Binder design against a RelE/ParE family toxin

The binder covers a largely helical surface of a type II toxin-antitoxin system RelE/ParE family toxin from Verrucomicrobiota. Small nonpolar side chains lie among charged ones here, with aromatic residues on neighboring strands. All structures and outcomes below are computed predictions, and none has been measured.

Target sequence: MREIVFYESDLGNKPVEEFLDNLDPAPRAKVVRTLELLRAQHIVPSKFWQKLSGTNLWELRVEYAGNIYRLLAATAKGNRVILVHGFQKKSQKTPRQDMEIAEQRQKGYLQTHGYL

Starting binder sequence: MRFFSERTFRRLKRMSRAELVALLAAEAEGGGDVSEDELHELADTLIRLVREQEAARAAEEEEQ

The two are predicted to dock like this:
């Protein structure tokens, strides 16, 4: 069983929580259900949960009503999945800007909670 | 586990199951192929996670 953690900045901002809060109720419900699947299931279908090639990040991918919602995550000790960035995009490839945001937050998280 | 902001948690907590299903169905008309069974599953998920968040909040208050 995974522990889902919402990344929190040094100033107390939780960007993924805000992302979900700004979604309409139905796509939010779908994303939250998929997060519960990720938390509860040992094996999660790769169409929902994939490691991003060339990185140490994972992506949760949720489709609803023709839209694709993506949550980028870092993994850590204790089966922790740290949700570092949420966004919605039209292309299949994760934009470089979203990757850089997620990598910066991952680095910050590991520096303060790291097992380094 | 706390899946919802305080604002969203309070909104969902006061909604009946029927109200949740209706809310989700109204949005599905906007462009999704969402079956009636999926709408009920989503509503049940929201209810379950709201209850989980209620329990976590109550336990935190008891611990001081």
């Amino acid at each position: 069983m995974r522990e889902i953690v919402f990344y929190e900045s040094d100033l107390g901002n939780k960007p993924v929580e805000e992302f979900l809060d700004n979604l309409d109720p139905a796509p939010r419900a779908k994303v939250v259900r998929t997060l519960e699947l990720l938390r509860a299931q040992h094996i999660v279908p790769s169409k929902f949960w994939q490691k991003l090639s060339g990185t140490n990040l994972w992506e949760l991918r949720v489709e609803y009503a023709g839209n694709i919602y993506r949550l980028l995550a870092a993994t850590a000790k204790g089966n922790r999945v740290i949700l570092v960035h949420g966004f919605q995009k039209k292309s299949q490839k994760t934009p470089r800007q979203d990757m850089e945001i997620a990598e910066q937050r991952q680095k910050g998280y590991l520096q303060t909670h790291g097992y380094l | 586990m706390r899946f919802f902001s305080e604002r969203t948690f309070r909104r969902l907590k006061r909604m009946s199951r029927a109200e949740l299903v209706a809310l989700l169905a109204a949005e599905a008309e906007g462009g999704g192929d969402v079956s009636e069974d999926e709408l009920h599953e989503l509503a049940d998920t929201l209810i379950r996670l709201v209850r989980e968040q209620e329990a976590a909040r109550a336990a935190e208050e008891e611990e001081q």

The binder has 64 residues and three helices. Its N-terminal loop and helix 1 lie near the target's F6 and D21, helix 2 meets the target's P25 and A26, and helix 3 runs along the target's A29 to R39. Each round changes the current lead, initially the starting design, and is compared with it. Changed residues are always the binder's, and the partners they touch are the target's.

Round 1. R48L + L49F alters helix 3, where R48 grazes the target's E36 and L49 rests on V32. The pair is predicted to impair binding, and no reliable pose emerges. Lost charge or added bulk could be responsible, but the two cannot be separated.

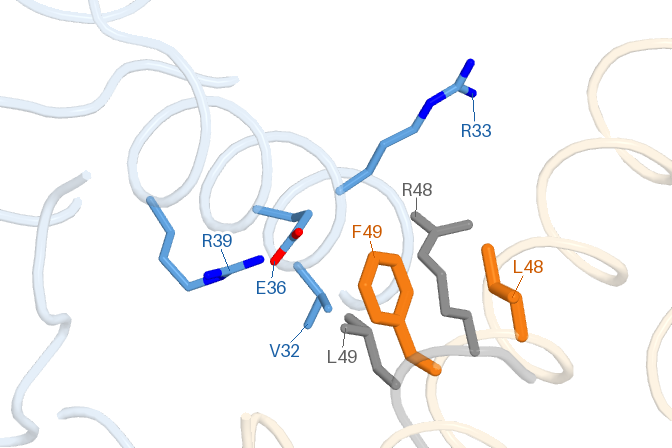
R48L + L49F near the target's V32, R33, E36 and R39, with old side chains in gray, new ones in orange and target residues in blue. Each close-up shows one of several predicted models, with close polar atoms joined by dashes; only those that persist from model to model count as bonds in the text.

Round 2. S5H + L42K + E52Y replaces a loop serine that touches the target's E17 and hydrogen-bonds to D21, a leucine lying against A29, K30 and R33, and a glutamate paired with R39. The variant ranks far lower and cannot be placed with confidence. One plausible cause is repulsion between the new lysine and the target's K30 and R33.

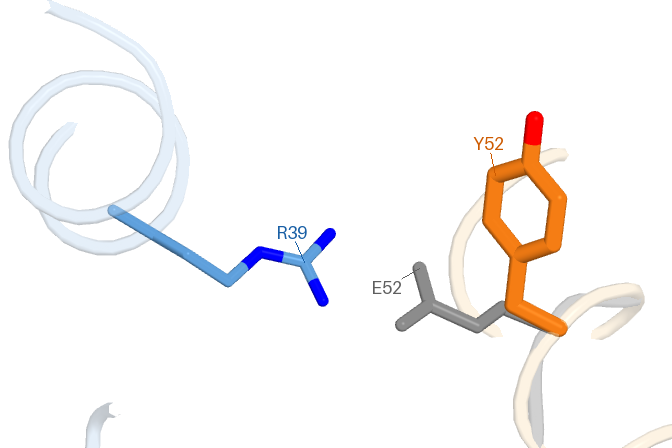
E52Y near the target's R39, with the variant laid onto the earlier design's pose.

Round 3. L49K puts a charge where leucine contacts the target's V32. It is predicted to be deleterious. The lysine still touches V32 and forms a salt bridge with E36, but binder E52 loses its bridge to R39, and binder M1 and F3 lose some packing. An exposed ion pair may not repay those losses.

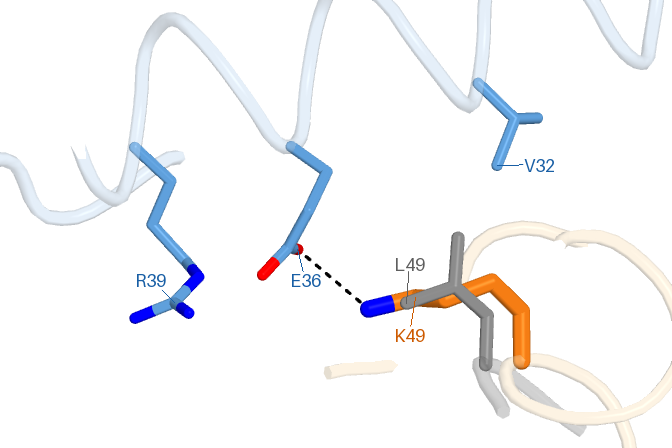
L49K with the target's V32, E36 and R39.

Round 4. F3W enlarges an N-terminal loop residue that sits against the target's V32, L35 and R39. The result is a far better predicted binder and becomes the current lead. Tryptophan lies against L35, E36 and R39, and its broader ring probably covers more of the leucine and the nonpolar stems of the charged side chains.

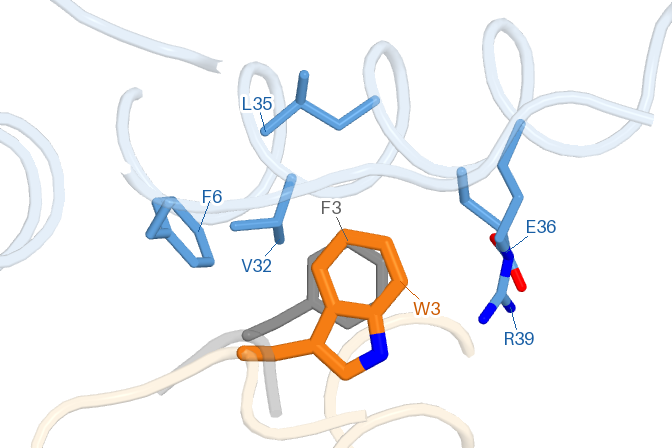
F3W among the target's F6, V32, L35, E36 and R39.

Round 5. L42V + R48Y + L49N falls within helix 3. L42 contacts the target's A29, K30 and R33, R48 now pairs with E36, and L49 touches V32 and E36. The set is predicted to destabilize the complex greatly, leaving no dependable pose. Shortening one leucine, making another polar and removing a salt bridge could each contribute.

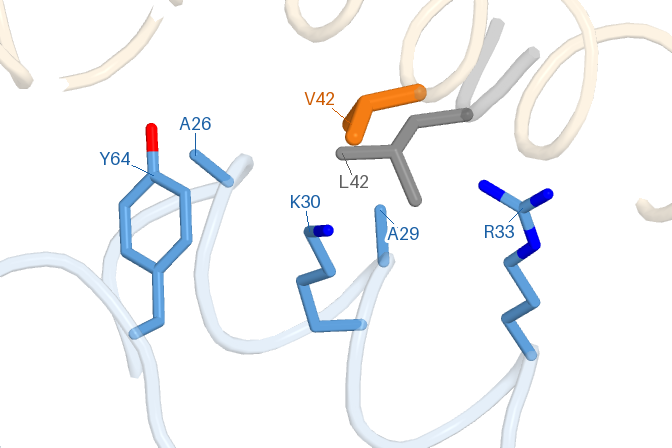
L42V near the target's A26, A29, K30, R33 and Y64.

Round 6. E27D + G31S shortens a helix 2 glutamate that touches the target's P25 and the like-charged D24, and replaces a loop glycine that only brushes A65. The pair is predicted to improve binding and joins the current lead. D27 remains near D24, but contacts P25 and A26 and hydrogen-bonds to the A26 backbone, while S31 settles against A65. A closer local fit may outweigh binder W3's lost contact with E36, though neither change can be credited alone.

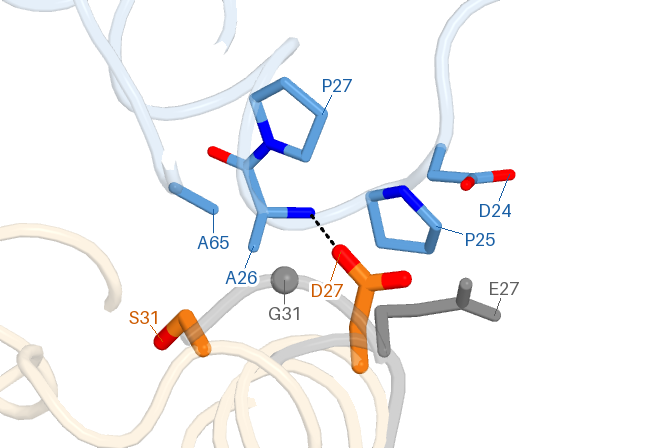
E27D + G31S beside the target's D24, P25, A26, P27 and A65.

Round 7. L24S swaps a helix 2 leucine resting on the target's P25 and A26 for a small polar residue. This is a far poorer predicted binder. Position 24 gives up that packing for a backbone hydrogen bond to Y64, and binder W3, F4 and S5 all lose contacts. Nonpolar cover here seems to help seat the whole binder.

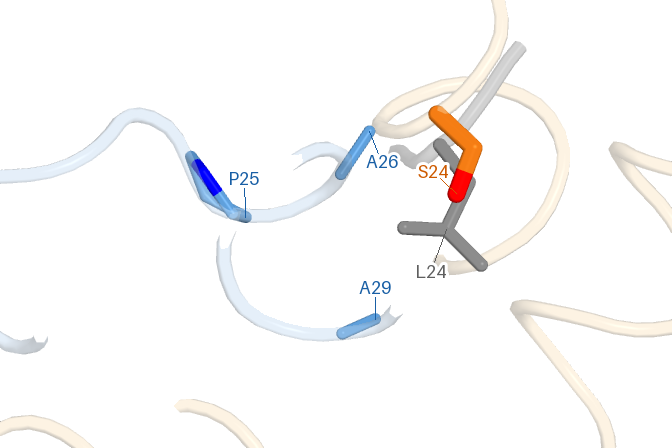
L24S near the target's P25, A26 and A29.

Round 8. V34I adds a carbon to the loop valine that touches the target's Y64. It is predicted to be neutral, so the current lead keeps valine. Isoleucine reaches K30 as well as Y64, while binder T8 loses contact with R28. The site appears to have room for the extra bulk without rewarding it.

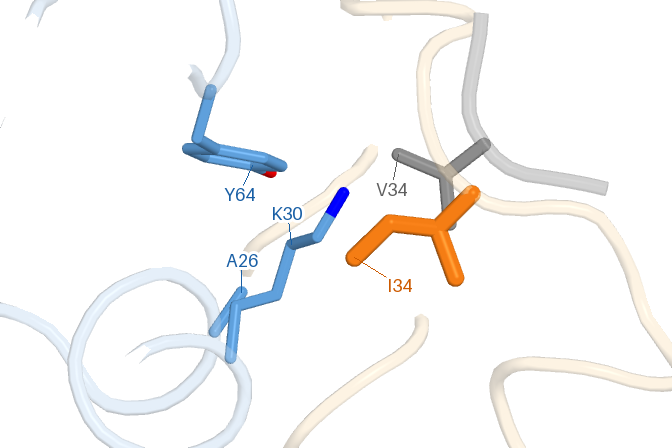
V34I with the target's A26, K30 and Y64.

Round 9. T8A + L42M + L46A involves a helix 1 threonine that hydrogen-bonds to the target's D21 and touches R28, the leucine on A29, K30 and R33, and another leucine on A29. The variant ranks lower. M42 contacts A26, A29 and K30, but A8 barely reaches its old partners and A46 has no lasting contact. The alanines may leave gaps, and binder R48 also loses its bridge to E36.

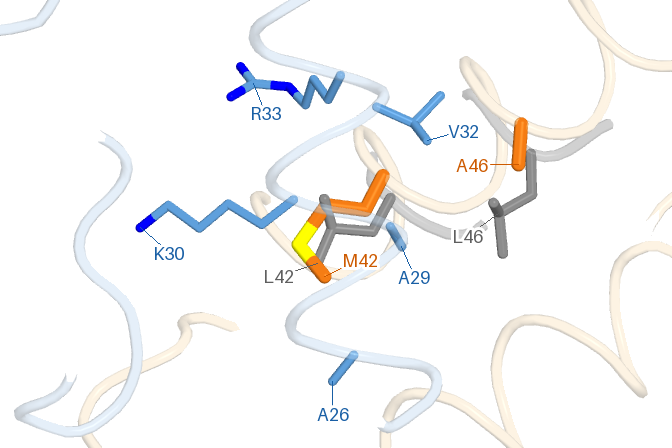
L42M + L46A near the target's A26, A29, K30, V32 and R33.

Round 10. L49M places a more flexible nonpolar chain where leucine touches the target's V32 and E36. It is predicted to impair binding. Methionine keeps both partners, while binder T45 gains contact with V32 and binder F4 loses it. These small differences do not clearly explain the result.

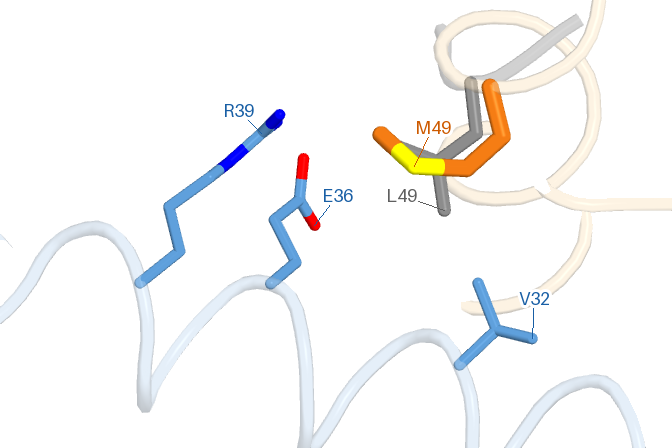
L49M with the target's V32, E36 and R39.

Round 11. L23Y + L24V + L49M replaces three leucines: L23 on the target's P25, L24 on P25 and A26, and L49 on V32 and E36. The combination is predicted to stabilize the complex and becomes the current lead. The pose shifts, with Y23 on P25, V24 on A26, and M49 against R28, A29 and V32. Binder M1 now reaches E17, and binder W3 meets F6 and makes a backbone hydrogen bond to R28. Since L49M alone ranks lower, one or both helix 2 changes probably allow a seating that suits methionine.

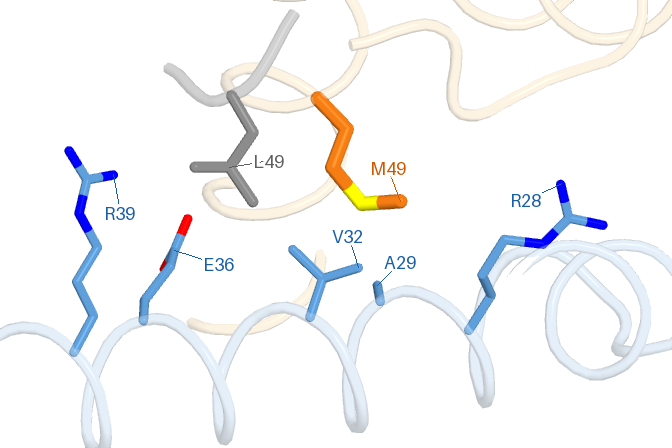
L49M with the target's R28, A29, V32, E36 and R39.

Round 12. Y23V + D27W + S31I changes the tyrosine on the target's P25, the aspartate that touches A26 and now hydrogen-bonds to Y64, and the serine on A65. The set is predicted to be strongly deleterious and yields no trustworthy pose. Less cover on the proline, a lost hydrogen bond and crowding near A65 are all possible causes.

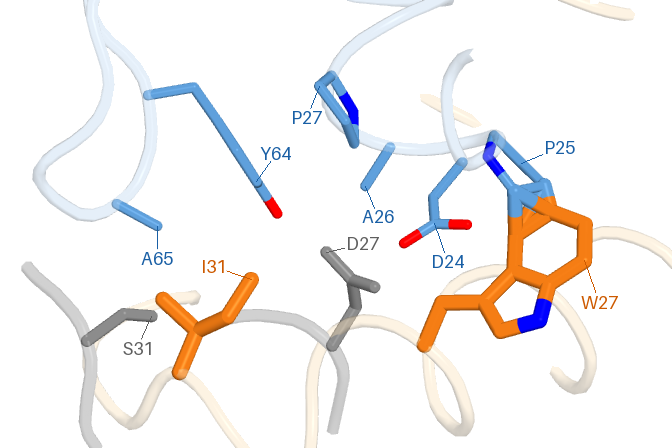
D27W + S31I near the target's D24, P25, A26, P27, Y64 and A65.

Round 13. D27G + G32T + E41H alters the same aspartate, a loop glycine with no regular partner, and a helix 3 glutamate that forms a salt bridge with the target's R33. The variant ranks far lower. G27 only skims D24 through P27, and neither T32 nor H41 holds a contact. Losing two polar anchors may explain why the pose moves and binder W3 leaves F6 and R28.

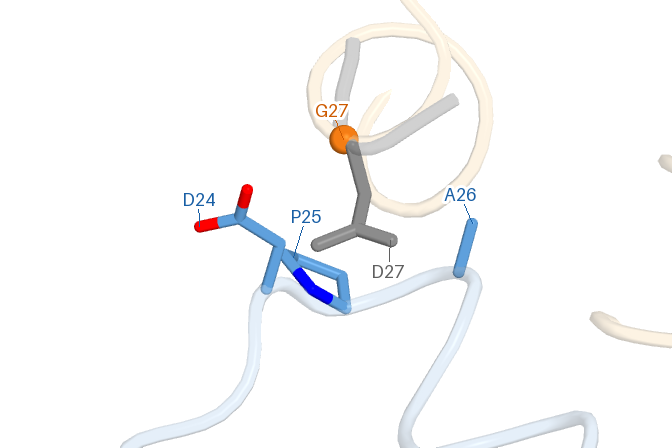
D27G near the target's D24, P25 and A26, with the old binder laid onto the new pose.

Round 14. E41D shortens the glutamate paired with the target's R33. It is predicted to be neutral and is not carried forward. Aspartate preserves both the packing and the salt bridge, suggesting that either acid can reach this long, flexible arginine.

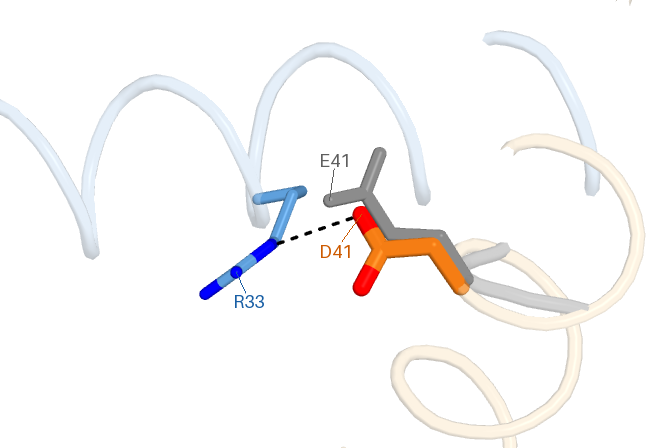
E41D with the target's R33.

Round 15. Y23H puts a smaller, more polar ring in place of the tyrosine on the target's P25. The result is a poorer predicted binder. Histidine scarcely meets the proline. Aromatic faces often stack well on proline rings, and tyrosine probably offers the better reach and surface.

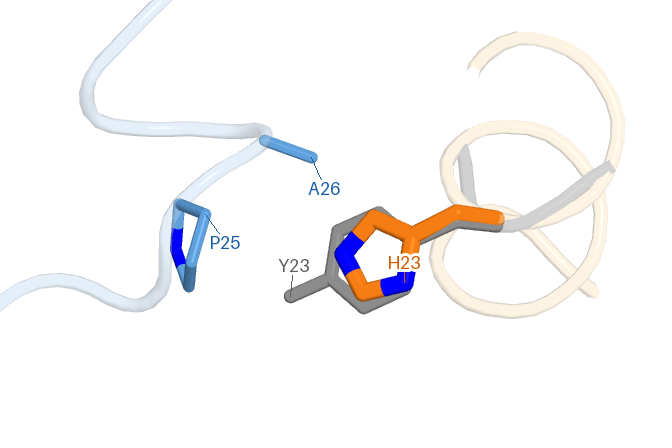
Y23H beside the target's P25 and A26.

Round 16. D27Y replaces the aspartate that lies near the target's D24, touches A26 and hydrogen-bonds to Y64. It is predicted to destabilize the complex. Tyrosine removes the like-charge pairing and contacts D24, A26, P27, Y64 and A65, but its position loses the hydrogen bond, and binder V34 leaves A65. Although binder V24 gains a backbone bond to Y64, a compact polar fit seems to count for more than broad contact.

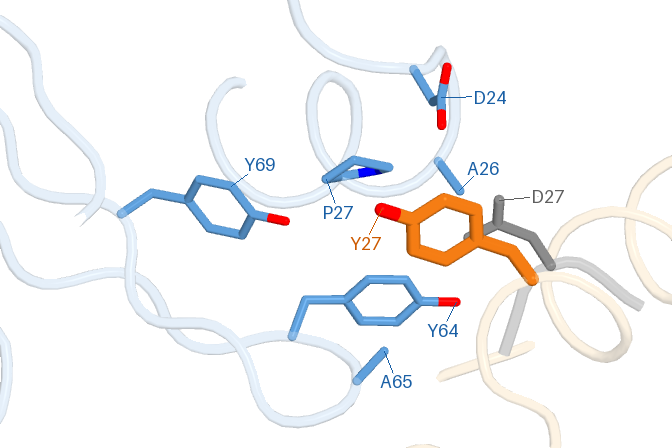
D27Y among the target's D24, A26, P27, Y64, A65 and Y69.

Round 17. L46F enlarges the helix 3 leucine that contacts the target's P25 and A29. It is predicted to impair binding severely. Phenylalanine keeps only A29, and the pose shifts, separating binder M1 from E17, W3 from F6 and D27 from Y64. The rigid ring probably fits poorly between the two proteins and displaces the binder.

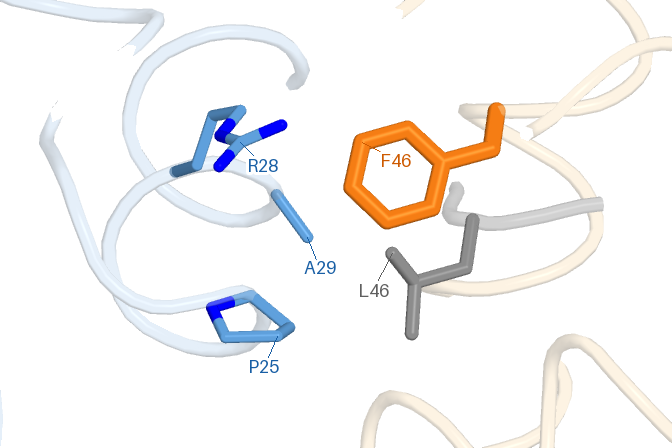
L46F near the target's P25, R28 and A29.

Round 18. R11E + D27W + L42F reverses a helix 1 charge that grazes the target's P25, and replaces both the aspartate bonded to Y64 and the leucine on A29, K30 and Y64. The variant ranks far lower, with no credible pose. Two large rings near Y64 may crowd the interface, though the charge reversal could also contribute.

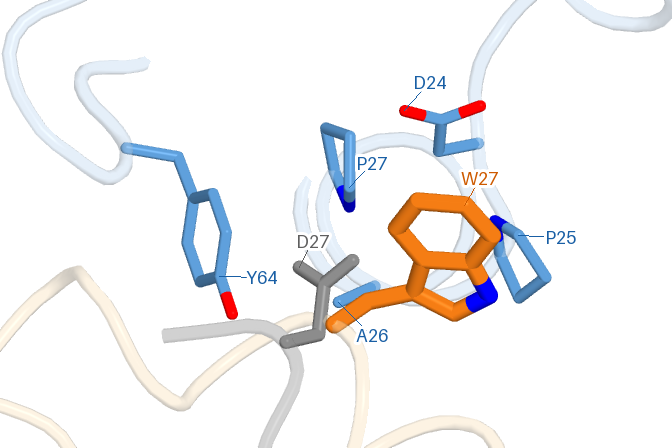
D27W near the target's D24, P25, A26, P27 and Y64.

Round 19. S31G + E41D + M49L changes the serine on the target's A65, the glutamate paired with R33, and the methionine on R28, A29 and V32. This is a far poorer predicted binder. D41 keeps its salt bridge, but G31 hardly reaches A65 and L49 returns to V32 and E36. The pose moves, and binder W3 loses F6 and R28. Because E41D alone is neutral, S31G, M49L or both are the likelier cause.

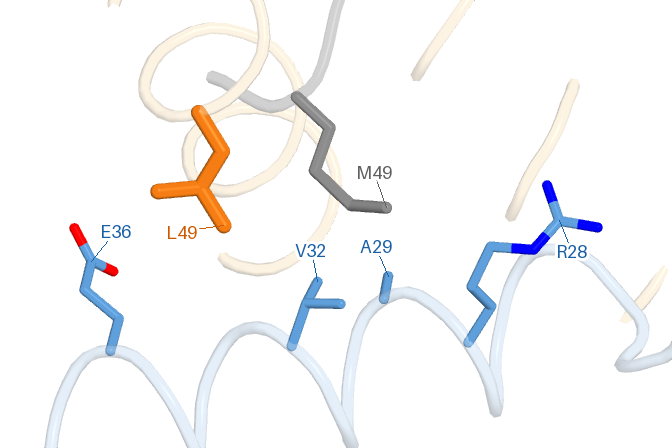
M49L with the target's R28, A29, V32 and E36.

The best design overall comes from round 11 and carries F3W + L23Y + L24V + E27D + G31S + L49M. It ranks far higher than the starting design, and its interface is predicted with confidence.

Final binder sequence: MRWFSERTFRRLKRMSRAELVAYVAADAEGSGDVSEDELHELADTLIRMVREQEAARAAEEEEQ

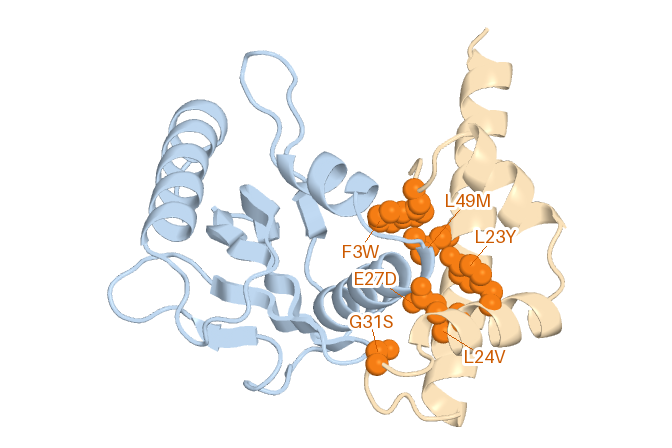
The whole final complex, with the target in pale blue, the binder in pale orange and side chains that differ from the start as orange spheres.

The predictions favor close nonpolar cover of the target's P25, A26, A29 and V32. Binder helix 3 supplies much of it through L42, T45, L46 and M49, and helix 2 adds tyrosine at 23 and a nonpolar side chain at 24. Methionine at 49 is favored only alongside the helix 2 changes. Tryptophan at binder position 3 gives the clearest predicted gain from a single change, and in the final pose it lies against the target's F6 and V32.

Around this core, the predictions favor compact side chains near the target's Y64 and A65: aspartate at binder position 27, serine at 31, and valine or isoleucine at 34. Either acid at binder position 41 pairs with the target's R33. Binder E38 and R48 also bridge to the target's K30 and E36, although neither is tested alone.

The predictions argue against serine at binder position 24, histidine at 23, lysine at 49, and bulky rings at 27 or 46. On this surface, a new contact is worth having chiefly when the rest of the binder stays well seated.